# Reading an antibody interface on an HhH-GPD domain protein

The starting design is an antibody Fv that sits against a mostly helical patch of its target, an HhH-GPD domain-containing protein from a viral metagenome.

Target sequence, possibly a single domain: MTDTIICISKDYINADDLVGLQEYFADLQESEFSSEPSWDYIFQKVYLHACLKKRATTAEWLIETVFPKLGAIQQIALRQIFSYGKHLLNHTNI

Starting design: VH: QVQLQQPGTELVNPGASLKMSCKTSGYTFTGGFMHWVKQTPGQGLEWIGAIRPSRGDTSYSQKFKGKATLTTDTSSSTAYMQLSSLTSEDSAVYYCARFDLRYPGYWGQGTSVTVSS VL: QIVLTQSPSSLAVSVGEKVTLSCKSSQSLDDDDFPSRFLAWYQQKSGRSPKLLLHWVSTRASGVPDRFTGSGSGTDFTLTISSVKAEDLAVYYCQQLSVHRMTFGGGTKLEIK

Computed backbone of the complex, before any changes:
């Protein structure tokens, strides 16, 4: 389930479809899972992909809306990726 | 239960335009995209384009730009495709189909279009 | 844009034979970290709408018999029918789906001797 969510999210990002990604994440919040997805891993992969693809608005939305819903320990562990994400947004063809 | 209802048969004159319908029920019409697919004998299935009813944004196959126009009416949960400047090459079966990246696709039964000449 | 090429274009087999149908993509469908995404197989019998057999390369749709299996990654995908039945007479299409677009293969016509 974790890999499926990442793959679908990346496809919305590739298409530059923030509206579709937002709708998908809203549907995920209403879903029941047989095993809980690894939401910290999902956030990491999806956020870095948005940065790699230069989707600055999507990356900002992920930080402002999705990241705060993670647990406090997960948030602390993941804050280091934001500087790397900024690097990807600004410097991918050097 | 998801249903996509299309007219069965349309007979039209060359040079005319045709607007065909796809009436939906059993799901939230404004979610996702509605797709249209052409099928002719010997050429298989050809994607025409898609429309997102919530925003009205469209994507078209290059072959069908200028030929097909996709619209929706959210108050009636109905998608439309208009074909312009009909020729015998437009004679085909046309499907509406509801596809989502997570869900299996649902197909209408198809509209058989015959352009008389 | 992605082009899907199916082979063979047609074949005829006897009941009970194993059949392997090929679908090749012009671009890799793999993600860097994950298996291929959004490749589906459809069965279409004469006069009917296409019916979903497999999605996500290898996941069978509800009610699809176990004799239908899918595999592949990258650019190469297969549909296998382990023991063909008379009711399997159809055209088989592969499909790639993305957020806004899709592409179909040209189809493989399966005939039963």
């Amino acid at each position: 389930m974790t890999d499926t969510i990442i793959c679908i999210s990346k496809d919305y990002i590739n298409a530059d479809d923030l509206v579709g990604l937002q709708e998908y994440f809203a549907d995920l919040q209403e879903s029941e899972f047989s095993s809980e997805p690894s939401w910290d891993y999902i956030f990491q992969k999806v956020y870095l992909h948005a940065c790699l693809k230069k989707r600055a608005t999507t990356a900002e939305w992920l930080i402002e809306t999705v990241f705060p819903k993670l647990g406090a320990i997960q948030q602390i562990a993941l804050r280091q990726i934001f500087s790397y994400g900024k690097h990807l947004l600004n410097h991918t063809n050097i | 239960q998801v249903q996509l209802q299309q007219p069965g048969t349309e007979l039209v004159n060359p040079g005319a335009s045709l607007k065909m319908s796809c009436k939906t029920s059993g799901y939230t019409f404004t979610g996702g995209f509605m797709h249209w697919v052409k099928q002719t004998p010997g050429q298989g299935l050809e994607w025409i384009g898609a429309i997102r009813p919530s925003r009205g944004d469209t994507s078209y196959s290059q072959k069908f730009k200028g030929k097909a126009t996709l619209t929706t009416d959210t108050s009636s949960s109905t998608a439309y495709m208009q074909l312009s400047s009909l020729t015998s090459e437009d004679s085909a079966v046309y499907y509406c189909a509801r596809f989502d990246l997570r869900y299996p696709g649902y197909w209408g039964q198809g509209t058989s279009v015959t352009v008389s000449s | 844009q992605i082009v899907l090429t199916q082979s063979p274009s047609s074949l005829a087999v006897s009941v009970g034979e194993k059949v392997t149908l090929s679908c090749k993509s012009s671009q890799s469908l793999d993600d860097d970290d994950f298996p291929s995404r959004f490749l589906a197989w459809y069965q279409q019998k004469s006069g009917r709408s296409p019916k979903l057999l497999l999605h996500w390369v290898s996941t069978r749709a509800s009610g699809v018999p176990d004799r239908f299996t899918g595999s592949g990654s990258g650019t190469d995908f297969t549909l296998t029918i382990s023991s063909v039945k008379a009711e399997d007479l159809a055209v088989y299409y592969c499909q790639q789906l993305s957020v806004h677009r899709m592409t179909f293969g040209g189809g493989t016509k399966l005939e039963i001797k």

Numbering is sequential along each chain, and antibody residues carry the label VH or VL. However plausible they look, the structures and binding effects here are all predictions, not measurements.

VL D31 and VL D33 form salt bridges with target K10 and K45, respectively. VL F34, F38 and W56 cover the helix around target C7, while VL V99 meets target D11 and Y12. VH R52 pairs with target D17, VH L101 rests against target I8 and D11, and VH R102 touches target I8 and Y24 while pairing with D27.

Each variant is compared with the reference, the best design so far.

## 1. VL D33L

Problem: What happens when leucine replaces this CDR-L1 aspartate?

Solution: Computed binding drops sharply. The aspartate pairs with target K45, which leucine, similar in size but uncharged, cannot do. Lost charge attraction is a likely cause, although the variant cannot be placed reliably on the target. The aspartate stays.

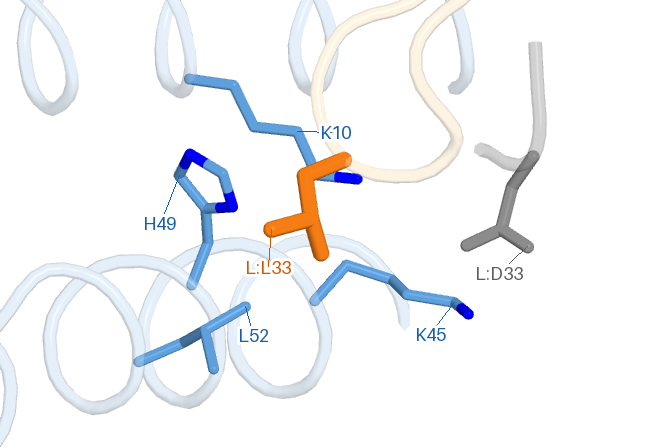
VL D33L overlaid on the reference pose near target K10, K45, H49 and L52, with the old side chain gray, the new one orange and target residues blue. Dashes in these pictures mark polar contacts in a single prediction; the text goes by what most predictions agree on, which may be fewer bonds.

## 2. VH P104V

Problem: How does CDR-H3 respond to valine in place of proline?

Solution: The modelled interaction gets much stronger. Neither residue keeps a lasting contact with the target, but the pose shifts. VH F29 now lies against target D27, and VH T30 hydrogen-bonds to it through backbone and side chain. In exchange, VH L101 leaves target I8, VH R102 leaves target Y24, and VL V99 loses its backbone hydrogen bond to target D11.

Removing proline's ring may free the loop and let the antibody settle differently. This variant becomes the reference.

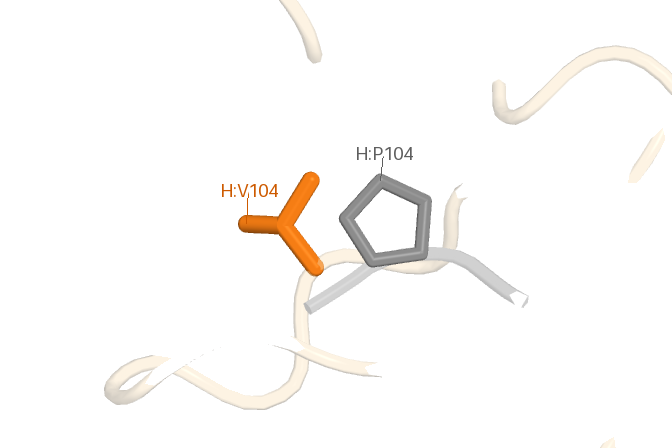
VH P104V, with no target residue near enough to draw.

## 3. VL W56V

Problem: What does exchanging tryptophan for valine do in CDR-L2?

Solution: The predicted effect is strongly negative. Tryptophan spreads across target T4, C7 and I8, whereas valine only grazes T4 and C7. The contacts of VH F29 and T30 with target D27 also vanish. A broad ring seems to cover this helix face and steady the pose, and the reference keeps it.

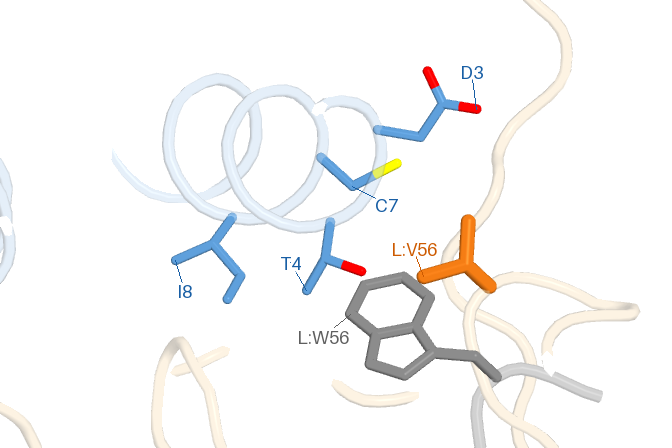
VL W56V beside target D3, T4, C7 and I8.

## 4. VH R102D

Problem: What follows from reversing this charge in CDR-H3?

Solution: Computed binding goes down steeply. In the reference, arginine lies against target M1; with aspartate, no dependable pose emerges. A short, negative side chain may be costly to bury here, or may be repelled by the target's acidic residues. The mutation is dropped.

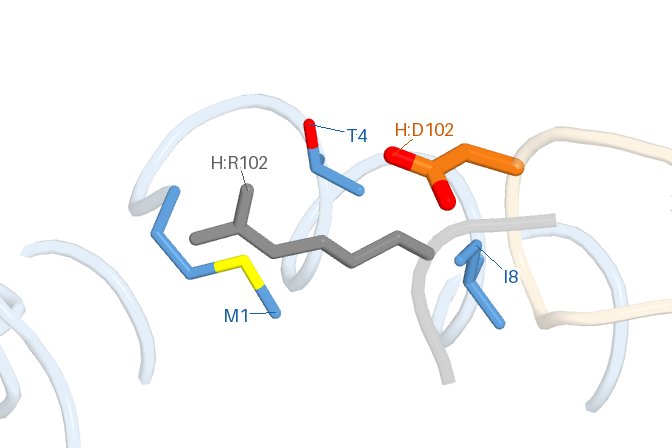
VH R102D overlaid on the reference pose near target M1, T4 and I8.

## 5. VH F29Y

Problem: Does adding a hydroxyl to this CDR-H1 ring matter?

Solution: Computed binding goes up. Both rings rest against target D27, so the contacts do not explain the gain, though a hydroxyl may suit the polar surroundings. The reference now carries VH F29Y/P104V.

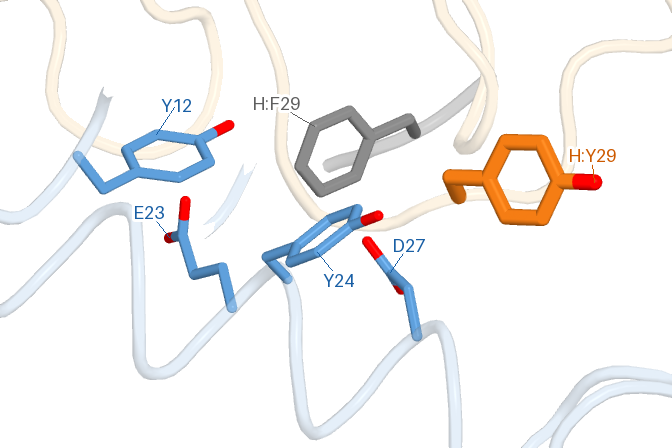
VH F29Y among target Y12, E23, Y24 and D27.

## 6. VL V99I

Problem: What does an extra carbon do at this CDR-L3 position?

Solution: The predicted effect is neutral. Valine leans on target D11 and Y12; isoleucine keeps Y12 and makes a backbone hydrogen bond to D11. VH Y103, VL F38 and VL H100 gain contacts with target D11, C7 and Y12, respectively, without a clear net benefit. Valine stays.

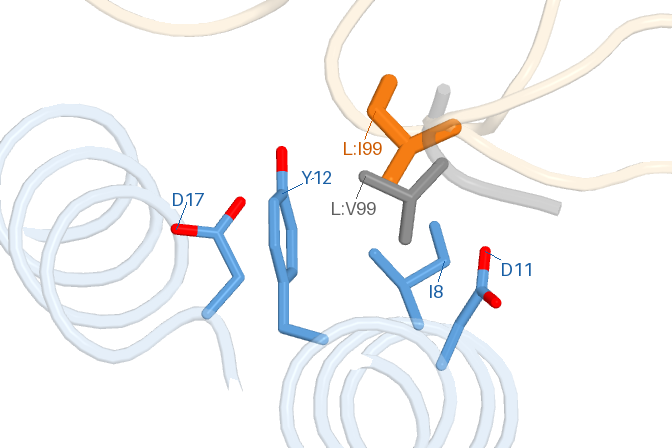
VL V99I beside target I8, D11, Y12 and D17.

## 7. VH G31D

Problem: How does aspartate fare in place of this CDR-H1 glycine?

Solution: The modelled interaction gets far weaker. Aspartate preserves glycine's backbone hydrogen bond to target D27 and adds contacts with E23 and Y24, but brings its negative charge close to D27. Elsewhere, VH R52 loses target V19, and VL W56 trades target I8 for D3. Repulsion probably outweighs the added packing, and glycine is retained.

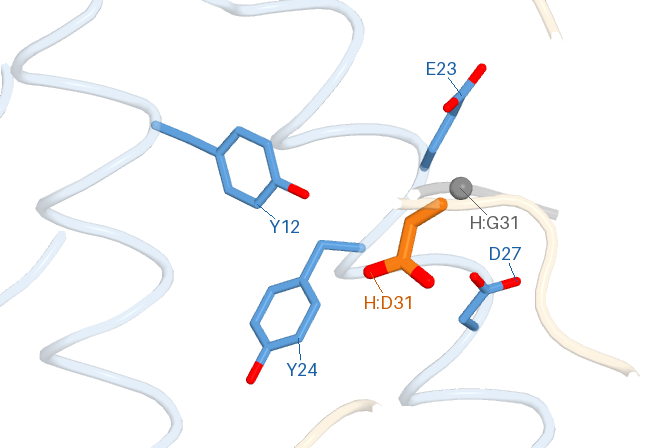
VH G31D near target Y12, E23, Y24 and D27.

## 8. VH G32N

Problem: What if the neighbouring glycine becomes asparagine?

Solution: The predicted effect is negative. Glycine brushes target Y12 and E23, while asparagine finds no consistent partner for its amide. The loop may depend on glycine's small size or its unusual backbone freedom. The reference stands.

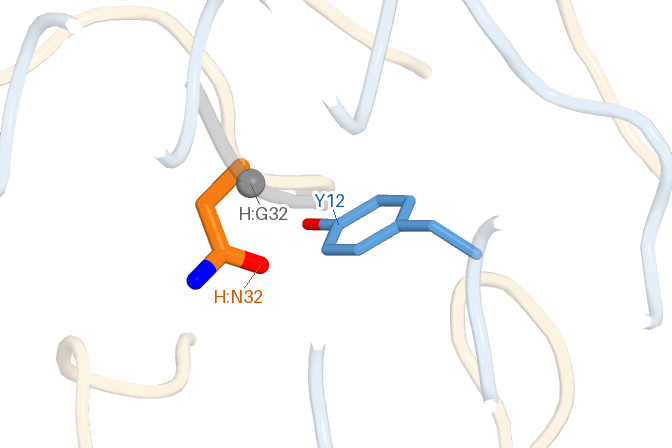
VH G32N near target Y12.

## 9. VL D33E

Problem: What comes of lengthening this CDR-L1 acid?

Solution: Computed binding holds about level. Aspartate forms salt bridges with target K10 and K45 in the reference, whereas glutamate only skims them. Set beside the leucine result, this suggests that negative charge near the lysines matters more than exact pairing. The mutation is not adopted.

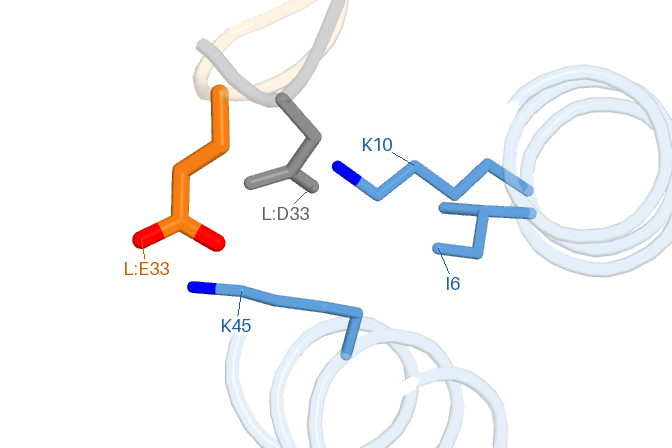
VL D33E beside target I6, K10 and K45.

## 10. VL P35K

Problem: How does CDR-L1 respond when its proline becomes lysine?

Solution: The modelled interaction is essentially unchanged. Proline makes only glancing contact with target D3, and lysine, despite its complementary charge, forms no lasting pair. The position appears peripheral, and proline remains.

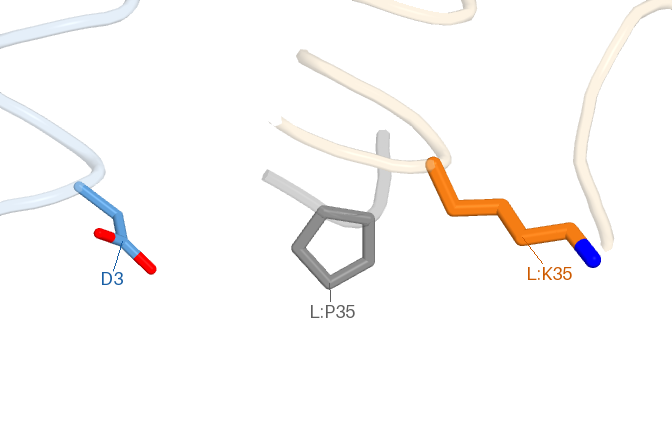
VL P35K near target D3.

## 11. VH R102L

Problem: What happens when this CDR-H3 arginine gives way to leucine?

Solution: Computed binding hardly moves. Arginine now lies against target M1, T4 and F33, and leucine keeps T4 and F33. Positive charge therefore seems dispensable, which points to the added acid as the trouble in VH R102D. Arginine stays.

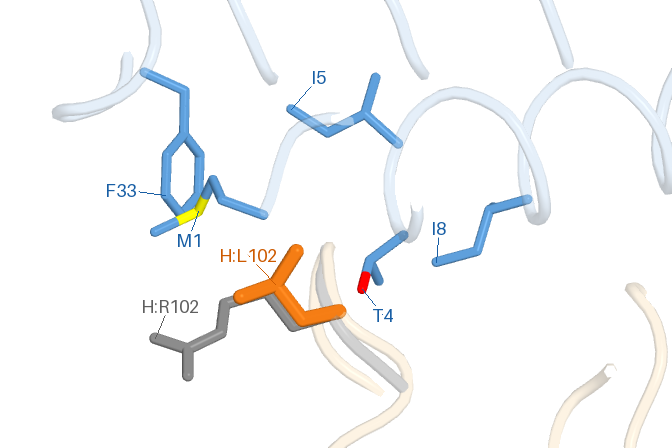
VH R102L among target M1, T4, I5, I8 and F33.

## 12. VH L101I

Problem: Does moving the branch of this CDR-H3 side chain matter?

Solution: The predicted effect is negligible. Isoleucine keeps leucine's backbone hydrogen bond to target Y24 and its packing against Y24 and L28, but gives up D27 and F33. A backbone hydrogen bond from VL V99 to target D11 and contact between VL H100 and target Y12 appear, perhaps compensating. Leucine is kept.

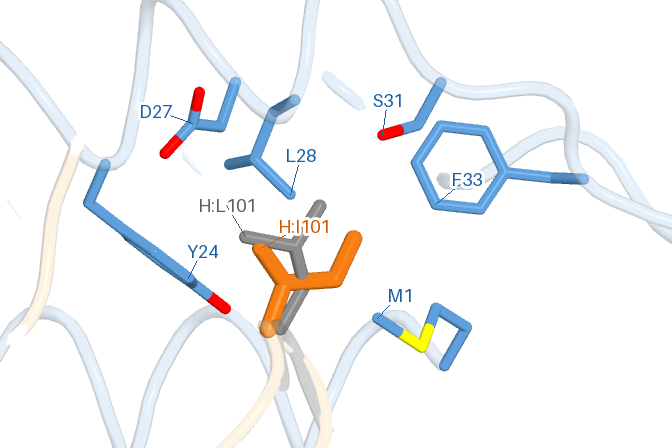
VH L101I beside target Y24, D27, L28 and F33.

## 13. VH G32A

Problem: What does adding just a methyl group do to this CDR-H1 glycine?

Solution: The modelled interaction gets weaker. The faint contacts with target Y12 and E23 disappear, and VH R52 loses target V19, although VH Y29 gains a hydrogen bond to target Y12 and contact with Y24. Since alanine and asparagine both fall short, size or backbone shape is a likelier cause than polarity. Glycine remains.

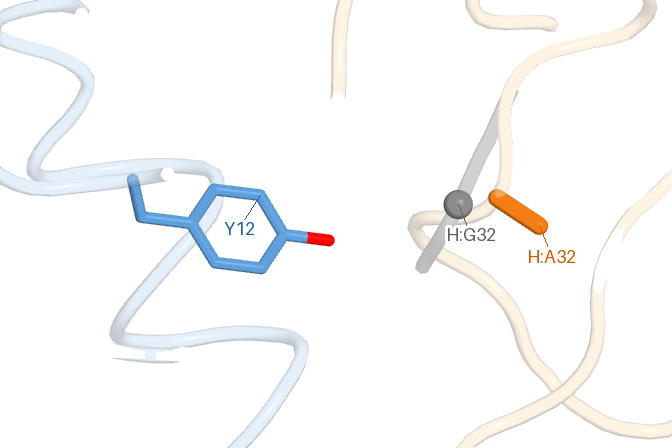
VH G32A near target Y12.

## 14. VH R102K

Problem: How does lysine compare with arginine in CDR-H3?

Solution: Computed binding stays about the same. Lysine keeps target M1 but loses T4 and F33. Meanwhile VL F38 reaches target C7, VL H100 reaches target Y12, and VL V99 gains a backbone hydrogen bond to target D11. Like leucine and arginine, lysine offers a hydrocarbon stretch without negative charge, which may be enough. The reference is unchanged.

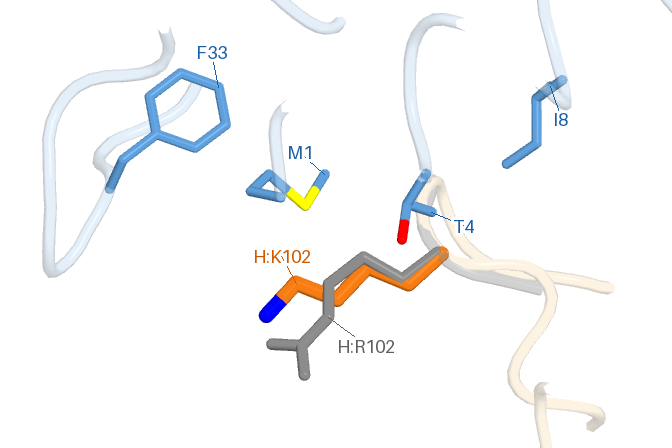
VH R102K beside target M1, T4, I8 and F33.

## 15. VH T30H

Problem: What results when histidine replaces this CDR-H1 threonine?

Solution: The modelled interaction is about as strong as before. Both residues hydrogen-bond to target D27 through backbone and side chain, so they apparently fill the same role. Added contacts from VL F38 to target C7 and from VL V99 to target D11 bring no clear advantage. Threonine stays.

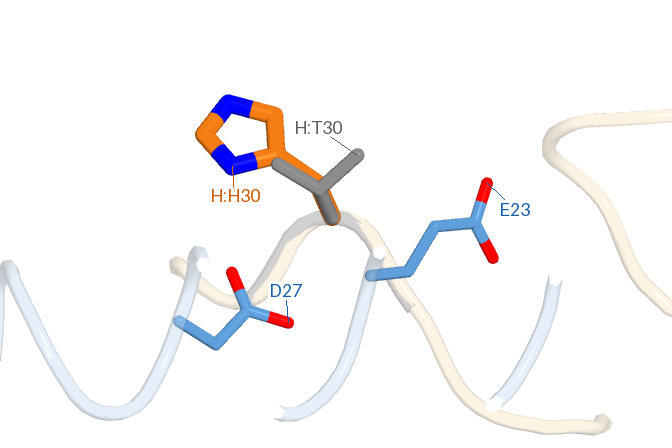
VH T30H beside target E23 and D27.

## What the predictions favor

The best design carries VH F29Y/P104V, and its computed binding is far stronger than that of the start, with a confidently predicted interface.

Final design: VH: QVQLQQPGTELVNPGASLKMSCKTSGYTYTGGFMHWVKQTPGQGLEWIGAIRPSRGDTSYSQKFKGKATLTTDTSSSTAYMQLSSLTSEDSAVYYCARFDLRYVGYWGQGTSVTVSS VL: QIVLTQSPSSLAVSVGEKVTLSCKSSQSLDDDDFPSRFLAWYQQKSGRSPKLLLHWVSTRASGVPDRFTGSGSGTDFTLTISSVKAEDLAVYYCQQLSVHRMTFGGGTKLEIK

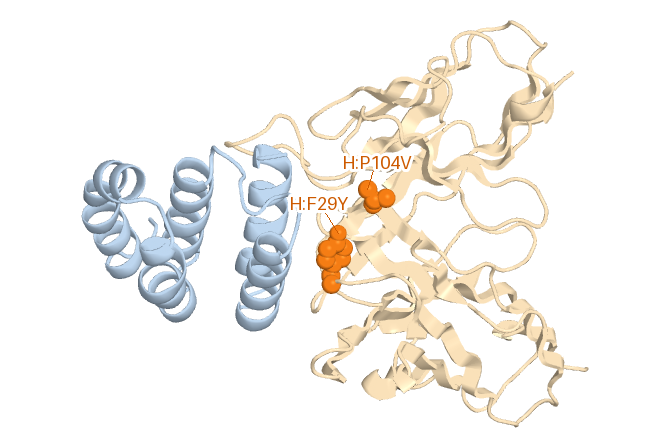
The final complex, with the target pale blue, the binder pale orange and the side chains of VH F29Y/P104V as orange spheres.

Around target D27, the predictions favor tyrosine at VH 29, a hydrogen-bonding threonine or histidine at VH 30, and glycines at VH 31 and 32. In CDR-H3, they favor leucine or isoleucine at VH 101 against target Y24 and L28, and valine over proline at VH 104, apparently for loop shape. VH 102 accepts arginine, lysine or leucine.

Across target T4, C7 and I8, they favor the broad tryptophan at VL 56, and near target K10 and K45, either acid at VL 33. Valine or isoleucine serves at VL 99. Salt bridges from VH R52, VL D31 and VL R37 to target D17, K10 and D11, respectively, also line the modelled interface, though no variant tests them.

The changes predicted to weaken binding, and so to avoid, are aspartate at VH 31 or 102, even a small side chain at VH 32, shrinking VL 56 to valine, and replacing the acid at VL 33 with a nonpolar residue.